Researcher: The target is the ubiquinone/menaquinone biosynthesis C-methyltransferase UbiE.

Target sequence: MSTGSRSNGSGPADPNTTHFGFQNVPEGEKAGKVHGVFTSVASKYDVMNDVMSMGIHRIWKDAMMDWLAPRPHQHLLDVAGGTGDISFRFLKRGGGHATVCDMTASMLEEGKKRPEAQDAPLEWVVGDAMALPFADNSFDVYTISFGIRNVTRPQEALAEAFRVLKPGGRFMCLEFSQIPNDMLQKAYDAYSFNVIPRMGKVIANDSESYQYLVESIRKFPDQETFASMIRAAGFENVAYRNMTMGIACLHSGWKI

Starting binder: MDFDKLYKELGFDPNDPDFQEYLDRIRARSKELMKEFGLDDKIAYDGVMFVFILGYEDYKKSR

The two are predicted to dock like this:
């Protein structure tokens, strides 16, 4: 059957799904689709991103791909790649090859089952961002999305990203960040601490994990501090773009 | 939450037809989410609306 239609530029989530980054699904699959995603352990992390961003994270991932501008010769390393969403997007945009790397084997197994993974130029590898099982100078692009905040020693993960990238390679990180406007940040904190855990209770009966998620985001370095850490790892031309007023941030750097 | 003050702080024109259409969409979506999560209080509704309002520029760029 035609797996190529999804891999070869036909996106399941495009024209009628630009609704504010809500799960970009056809109109007939709206709320029901969101509920269906809750049926597996691996899907809990997609639900967490949906709760944290009201689905806006899909718009952020599209912006990441637009800025990255995938090319046919490129091999992506998708670290903390989970079920492969970034890799699928990269390949759909014309990227040549992708490797999904994650510490959680069950995430990778769930990703392998997805229709997008069938007959795709993909590899799936269990690995730790702080000690990647790859040789020096192996990849053209390194991405990490909604993962770096959970790494025990972010500097070691950044050093590994630099090591495994070829000269001329590109690092890109998408992560929850700080809203620079203090009033907006305080208002977002009220939502994050008072509402998000209640949503977590309903979906997964787990308000405590959502509480800790919000707390971990508050402790992650702000945009400029994280940019400085990327520079310290050896990357050049480091730049960042705030998403949704700073609720998330997209950082880019180059190995020259 | 005083949404009119929020719109001014963000530089959004409350009389812009595109923004008004967006507000109608996110009001409808927020009600759906509130029902989905079993929430019925103003604090939760305003919080959900707040996040959507912050996302307006992202939404415009994605169109």
């Amino acid at each position: 059957m035609s797996t190529g239609s999804r891999s070869n530029g036909s996106g399941p989530a495009d024209p009628n799904t630009t609704h504010f980054g809500f799960q970009n699904v056809p109109e007939g699959e709206k709320a029901g689709k969101v509920h269906g995603v809750f049926t597996s352990v691996a899907s809990k992390y997609d639900v967490m991103n949906d709760v944290m961003s009201m689905g806006i994270h899909r718009i952020w991932k599209d912006a990441m791909m637009d800025w990255l501008a995938p090319r046919p010769h490129q091999h992506l390393l998708d670290v903390a790649g989970g079920t492969g969403d970034i890799s699928f997007r990269f390949l759909k945009r014309g990227g040549g090859h992708a490797t999904v790397c994650d510490m959680t084997a069950s995430m990778l197994e769930e990703g392998k089952k997805r229709p997008e993974a069938q007959d795709a130029p993909l590899e799936w590898v269990v690995g730790d961002a702080m000690a990647l099982p790859f040789a020096d100078n192996s990849f053209d692009v390194y991405t990490i999305s909604f993962g770096i905040r959970n790494v025990t020693r972010p500097q070691e993960a950044l050093a590994e990203a630099f090591r495994v990238l070829k000269p001329g390679g590109r690092f890109m990180c998408l992560e929850f960040s700080q809203i620079p406007n203090d009033m907006l940040q305080k208002a977002y904190d009220a939502y994050s601490f008072n509402v998000i855990p209640r949503m977590g209770k309903v979906i997964a009966n787990d308000s405590e994990s959502y509480q800790y998620l919000v707390e971990s985001i508050r402790k992650f370095p702000d945009q400029e501090t994280f940019a400085s850490m990327i520079r310290a790892a050896g990357f050049e031309n480091v730049a960042y773009r705030n998403m949704t007023m700073g609720i998330a941030c997209l950082h880019s750097g180059w190995k020259i | 939450m005083d949404f009119d003050k929020l719109y001014k702080e963000l530089g959004f024109d409350p009389n812009d037809p595109d923004f008004q259409e967006y507000l109608d969409r996110i009001r409808a979506r927020s009600k759906e989410l509130m029902k989905e999560f079993g929430l019925d209080d103003k604090i939760a509704y305003d919080g959900v609306m707040f996040v959507f309002i912050l996302g307006y520029e992202d939404y415009k760029k994605s169109r």

Modeller: All structures and binding outcomes here are computed, not measured.

Researcher: In the binder, Leu33 packs against target Met54, while Glu36 and Tyr59 graze target Val202 and Ile59, respectively. Does L33Y/E36N/Y59T make the association less stable?

Modeller: Yes, it is predicted to be far less stable. Tyr33 keeps target Met54 and adds Phe22 and Met199, while Asn36 and Thr59 remain peripheral. These contacts don't explain the loss.

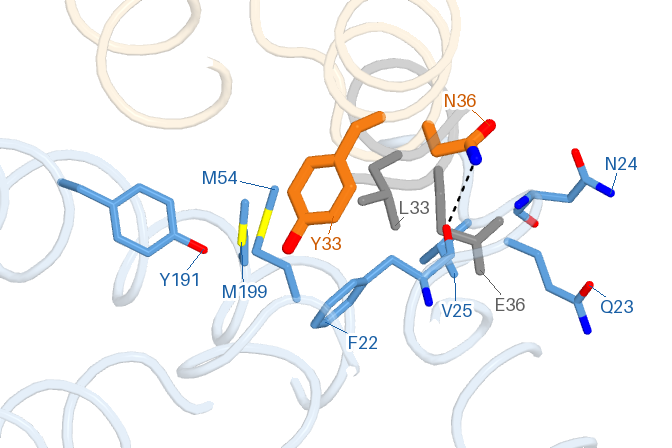
L33Y and E36N near target Phe22, Met54 and Met199, with old side chains gray, new ones orange and target residues blue. Here and below, any dashes link polar atoms that lie close in one sampled model; the discussion ignores those that don't recur across predictions.

Researcher: Binder Phe50 rests on target Leu184, Ala187 and Tyr188, Gly47 brushes target Tyr191, and Glu57 has no steady partner. Is G47M/F50M/E57S an improvement?

Modeller: No, a large predicted regression, with no reliable placement on the target. Losing the aromatic ring or crowding the glycine's space could be responsible, but the mutations aren't separated.

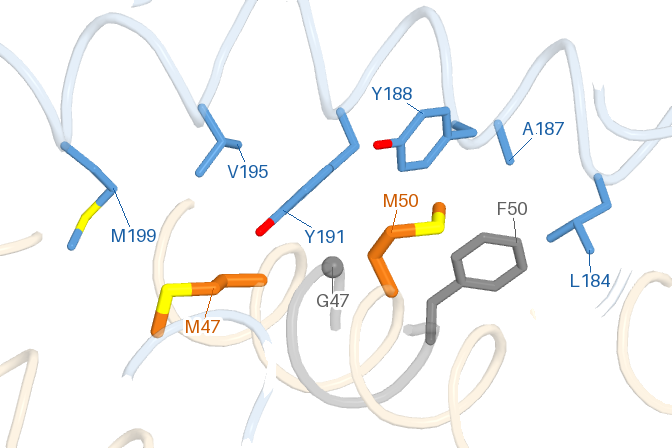
F50M and G47M near target Leu184, Ala187, Tyr188 and Tyr191.

Researcher: Binder Met1 and Arg29 lightly touch target Ala187 and Phe22, respectively, and binder Tyr22 makes no lasting contact. Is M1W/Y22H/R29Y a better binder?

Modeller: No, it is expected to be much poorer. Its position on the target becomes uncertain, which such faint original contacts don't account for.

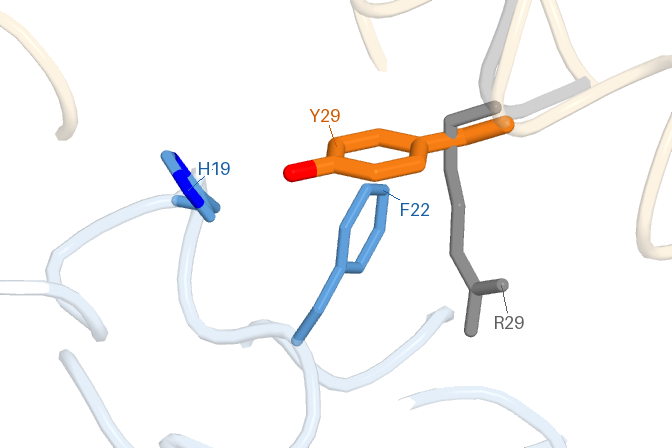
R29Y near target His19 and Phe22, with the variant overlaid on the earlier pose.

Researcher: Binder Tyr59 only skims target Ile59. Would Y59S alone bind less well?

Modeller: Yes, far less well in the prediction. Ser59 still skims that residue, but binder Leu54 loses target Met245. Both variants with a small polar residue at 59 fare badly, so the tyrosine may support the binder's shape.

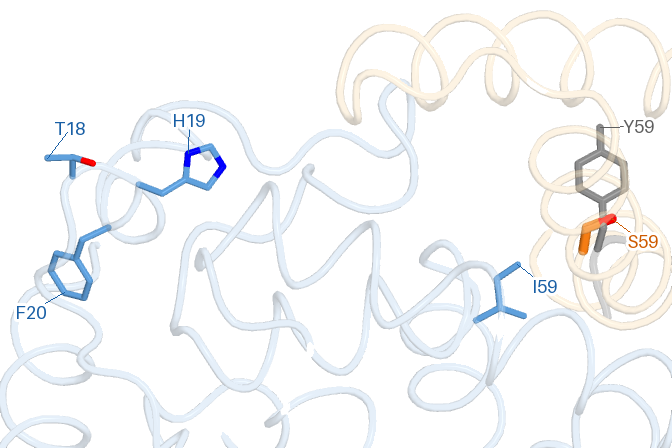
Y59S near target His19, Phe20 and Ile59.

Researcher: Binder Ile43, in the third helix, just reaches target Val195. Does I43E undermine binding?

Modeller: No, predicted binding improves, making this the best design so far. Glu43 packs against target Asn194 and hydrogen-bonds to it. A carboxylate can accept a bond from that amide, which isoleucine cannot, and this probably explains the gain.

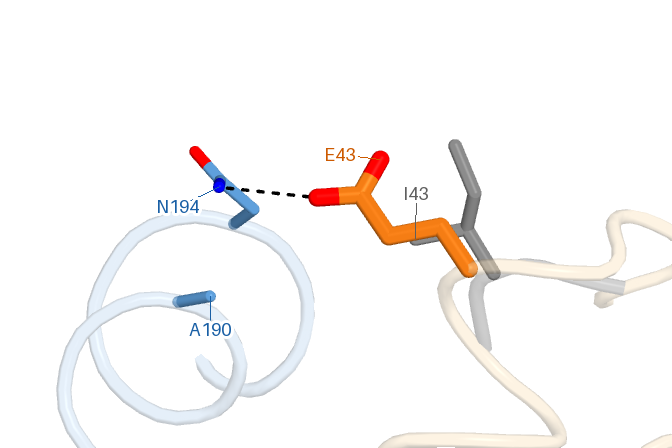
I43E beside target Ala190 and Asn194.

Researcher: Binder Glu9 hydrogen-bonds to target Asn181 and packs on Met183. Binder Phe12 grazes target Met245, and Leu39 lies against target Arg198 and Met199. Does adding E9M/F12I/L39Q destabilize the complex?

Modeller: Yes, the modelled complex is less stable. Met9 packs on target Met183 and Leu184 but loses the hydrogen bond, while Ile12 and Gln39 have no steady partners. Binder Leu10 also loses target Leu184. A new salt bridge from binder Glu43 to target Arg198 apparently cannot compensate.

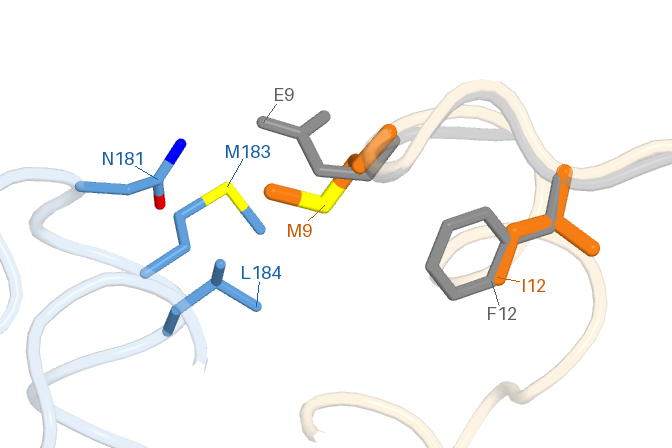
E9M and F12I near target Asn181, Met183 and Leu184, with the old binder overlaid on the new pose.

Researcher: Binder Val48 packs on target Met54, while binder Arg25 and Met49 have no consistent contact. Does R25D/V48F/M49L improve binding?

Modeller: Yes, a predicted improvement, and all three mutations carry forward. Phe48 spans target Met54, Tyr191, Val195 and Met199, although binder Leu39 loses Met199. Asp25 and Leu49 make no steady contact. The ring plausibly fills a hydrophobic hollow, but this variant alone cannot assign the credit.

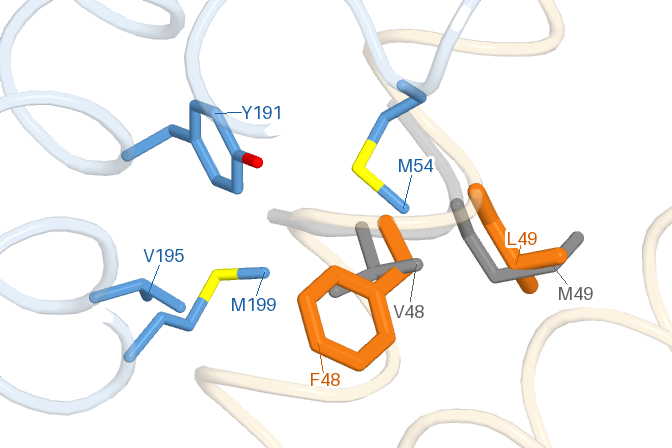
V48F and M49L near target Met54, Tyr191, Val195 and Met199.

Researcher: Binder Arg29 makes only glancing contact with target Phe22. Is the R29S version better than the best design so far?

Modeller: No, it is predicted to be far poorer, with no dependable binding arrangement. The contact doesn't explain that. Arginine may help stabilize the second helix, which would also fit the earlier loss with tyrosine here.

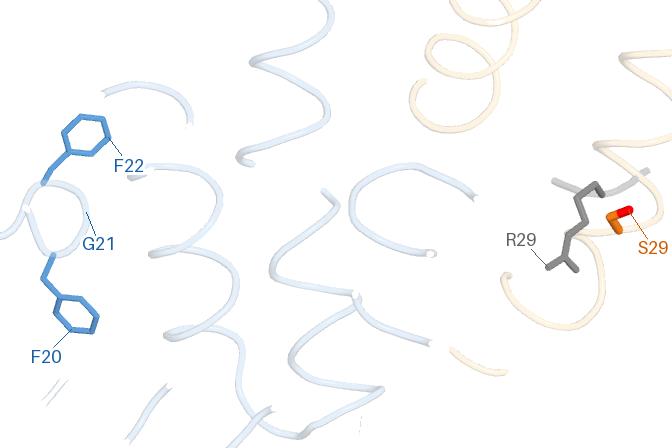
R29S near target Phe20, Gly21 and Phe22.

Researcher: Binder Phe48 sits among target Met54, Tyr191, Val195 and Met199. Would F48L bind less well?

Modeller: Yes, computed binding is weaker. Leu48 keeps those partners except Val195, and binder Arg29 picks up target Phe38. This single mutation shows that the predictions prefer phenylalanine, probably because its broad ring fills the space more fully.

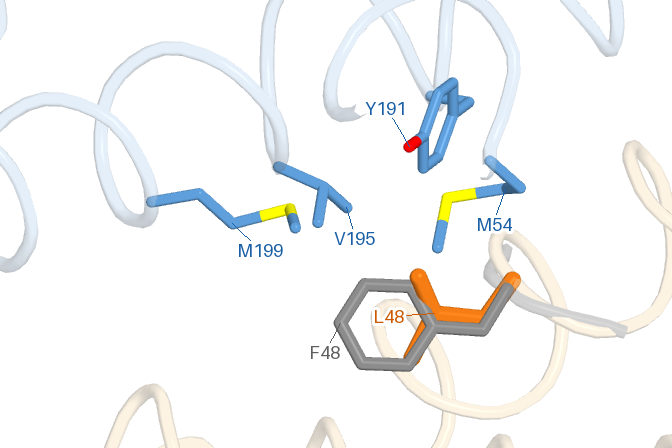
F48L among target Met54, Tyr191, Val195 and Met199.

Researcher: In the binder's first helix, Leu6 brushes target Met183 and Leu184, Glu9 hydrogen-bonds to target Asn181 and packs on it and Met183, and Leu10 packs on target Leu184 and Met245. Does L6V/E9N/L10G undercut the design?

Modeller: No, it builds on it in the prediction and becomes the best design so far. Asn9 keeps Glu9's interactions, adds a backbone hydrogen bond to target Asn181 and reaches Leu184. Val6 and Gly10 touch only lightly, and binder Phe48 loses target Val195. Smaller side chains may let this helix settle closer, though their separate effects are unknown.

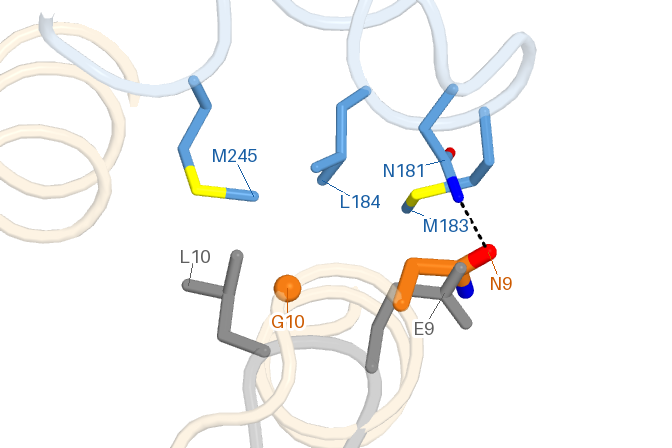
E9N and L10G near target Asn181, Met183, Leu184 and Met245.

Researcher: Binder Leu39 packs on target Arg198, and binder Val51 on target Ser53, Met54, Tyr188 and Tyr191. Binder Asp58 hydrogen-bonds to target Trp60 and Thr244, including the latter's backbone. Does L39R/V51L/D58N make the association less stable?

Modeller: Yes, far less stable by prediction, and the binding geometry is uncertain. Arg39 could repel target Arg198, Leu51 could overfill its site, and Asn58 lacks the charge that strengthens aspartate's hydrogen bonds. Any of these might contribute.

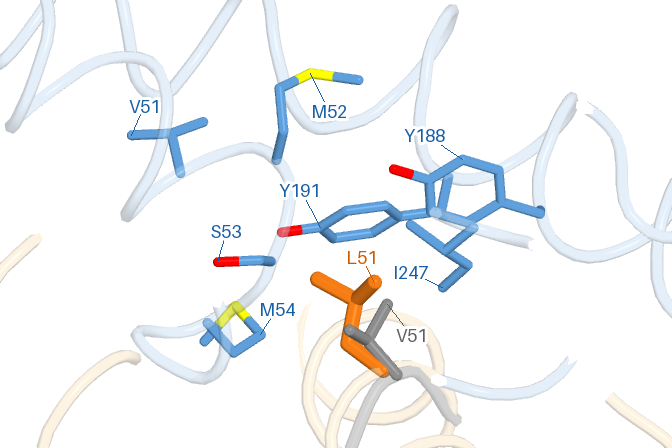
V51L near target Ser53, Met54, Tyr188 and Tyr191, with the variant overlaid on the earlier pose.

Researcher: Binder Leu54 nestles against target Leu184, Met245 and Ile247. Binder Glu36 grazes target Val202, and Ser62 packs on target Ile59. Is E36A/L54K/S62E an improvement?

Modeller: No, a large computed regression, without a trustworthy placement. Burying lysine's charge in a hydrophobic patch is a likely cost, though the other mutations may matter too.

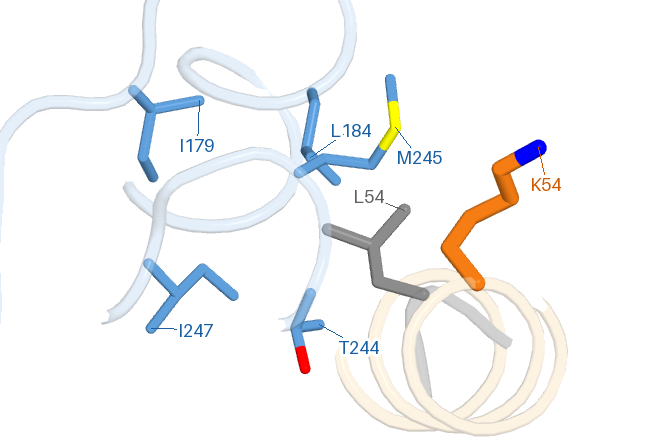
L54K near target Leu184, Met245 and Ile247.

Researcher: Binder Lys5 packs on target Met183, Phe48 on target Met54, Tyr191 and Met199, and Leu54 on target Leu184, Met245 and Ile247. Does K5E/F48W/L54Y make a better binder?

Modeller: No, a much poorer one is predicted, and it finds no convincing position. Tryptophan and tyrosine may be too bulky for these sites, but their effects can't be separated from each other or from the charge reversal.

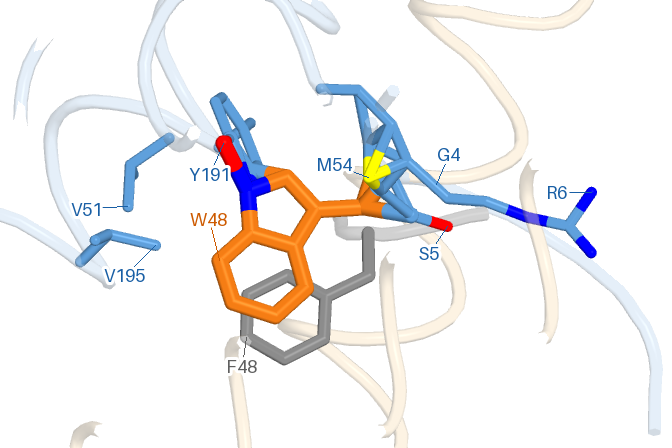
F48W near target Met54, Tyr191 and Val195.

Researcher: Binder Asn9 and Glu43 hydrogen-bond to target Asn181 and Asn194, respectively, and Phe48 packs around target Tyr191. Would N9E/E43S/F48L bind less well?

Modeller: Yes, predicted binding weakens, and the binder shifts. Glu9 still bonds to target Asn181 but lacks the backbone bond, Ser43 loses steady contact, and Leu48 keeps the ring's partners. F48L was already unfavorable alone, and the lost hydrogen bonds may add to its cost.

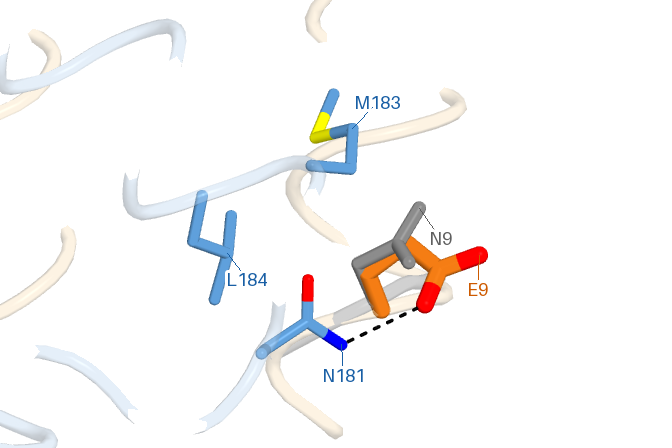
N9E beside target Asn181, Met183 and Leu184.

Researcher: Binder Lys5 lies against target Met183. Does K5A undermine the design?

Modeller: No, it keeps pace in the prediction, so Lys5 stays. Ala5 still packs on target Met183, although binder Leu33 loses target Met54. Lysine's length and charge seem dispensable here.

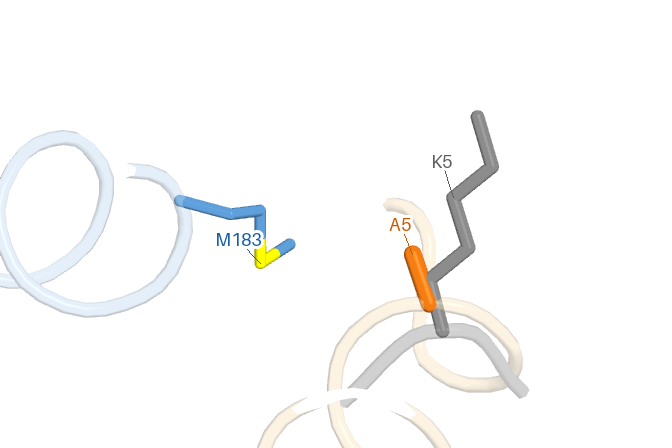
K5A beside target Met183.

Researcher: Binder Gly10 brushes target Leu184 and Met245, Asp41 forms a salt bridge with target Arg198, and Asp58 bonds to target Trp60 and Thr244. Does G10M/D41P/D58K destabilize the complex?

Modeller: Yes, predicted stability falls sharply, leaving the arrangement in doubt. Proline cannot form the salt bridge, and lysine cannot accept aspartate's hydrogen bonds. Both are plausible costs, and methionine's share is unknown.

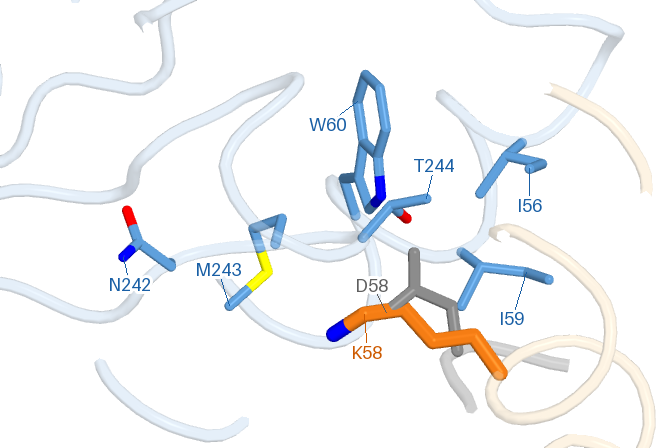
D58K near target Trp60 and Thr244.

Researcher: Binder Asp41 pairs with target Arg198, Gly47 grazes target Tyr191, and Leu54 packs on target Leu184, Met245 and Ile247. Is D41E/G47A/L54V an improvement?

Modeller: No, a large predicted regression, with no reliable docking position. Each mutation keeps similar chemistry but alters size, so exact fit may matter at one or more of these sites.

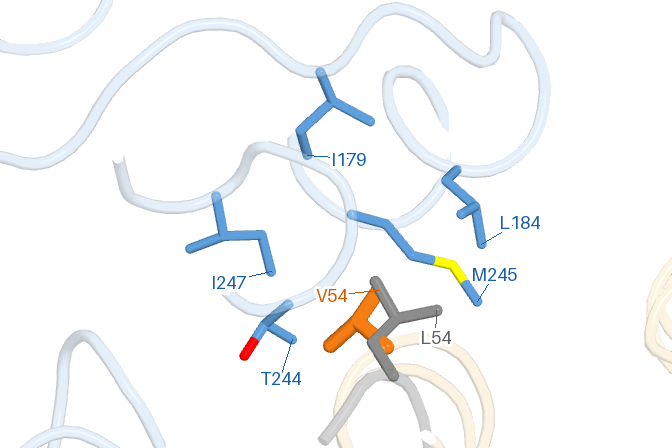
L54V near target Leu184, Met245 and Ile247.

Researcher: Which design is best overall?

Modeller: The one carrying L6V/E9N/L10G/R25D/I43E/V48F/M49L. It is predicted to bind far better than the start, with a confidently modelled interface.

Final binder: MDFDKVYKNGGFDPNDPDFQEYLDDIRARSKELMKEFGLDDKEAYDGFLFVFILGYEDYKKSR

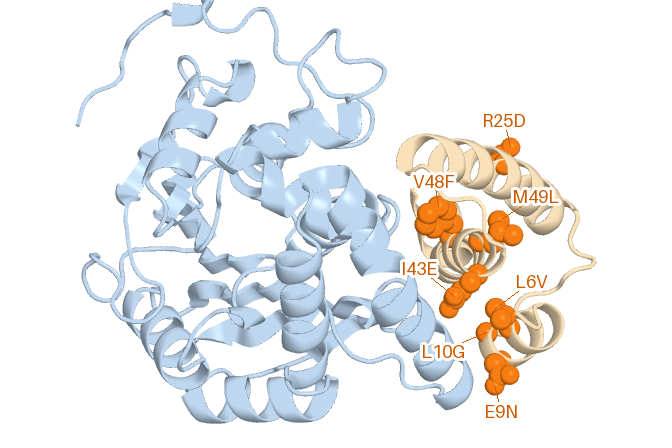
The final complex, with the target pale blue, the binder pale orange and side chains that differ from the start as orange spheres.

Researcher: What does this target want from a binder?

Modeller: The predictions favor a closely fitted hydrophobic face on the binder's third helix. Phe48 covers target Met54, Tyr191 and Met199, Phe50 and Val51 flank target Tyr188, and Leu54 meets target Leu184, Met245 and Ile247. From the second helix, Phe37 covers target Met199, Val202 and Ile203.

Around that face they favor polar partners: binder Asn9 for target Asn181, Glu43 for target Asn194, Asp41 for target Arg198, and Asp58 for target Trp60 and Thr244.

They disfavor leucine at binder position 48 and serine in place of binder Arg29 or Tyr59, even though those two hardly touch the target. Replacing binder Gly47, Leu54, Asp41 or Asp58 also looks risky, although that evidence comes only from combined mutations.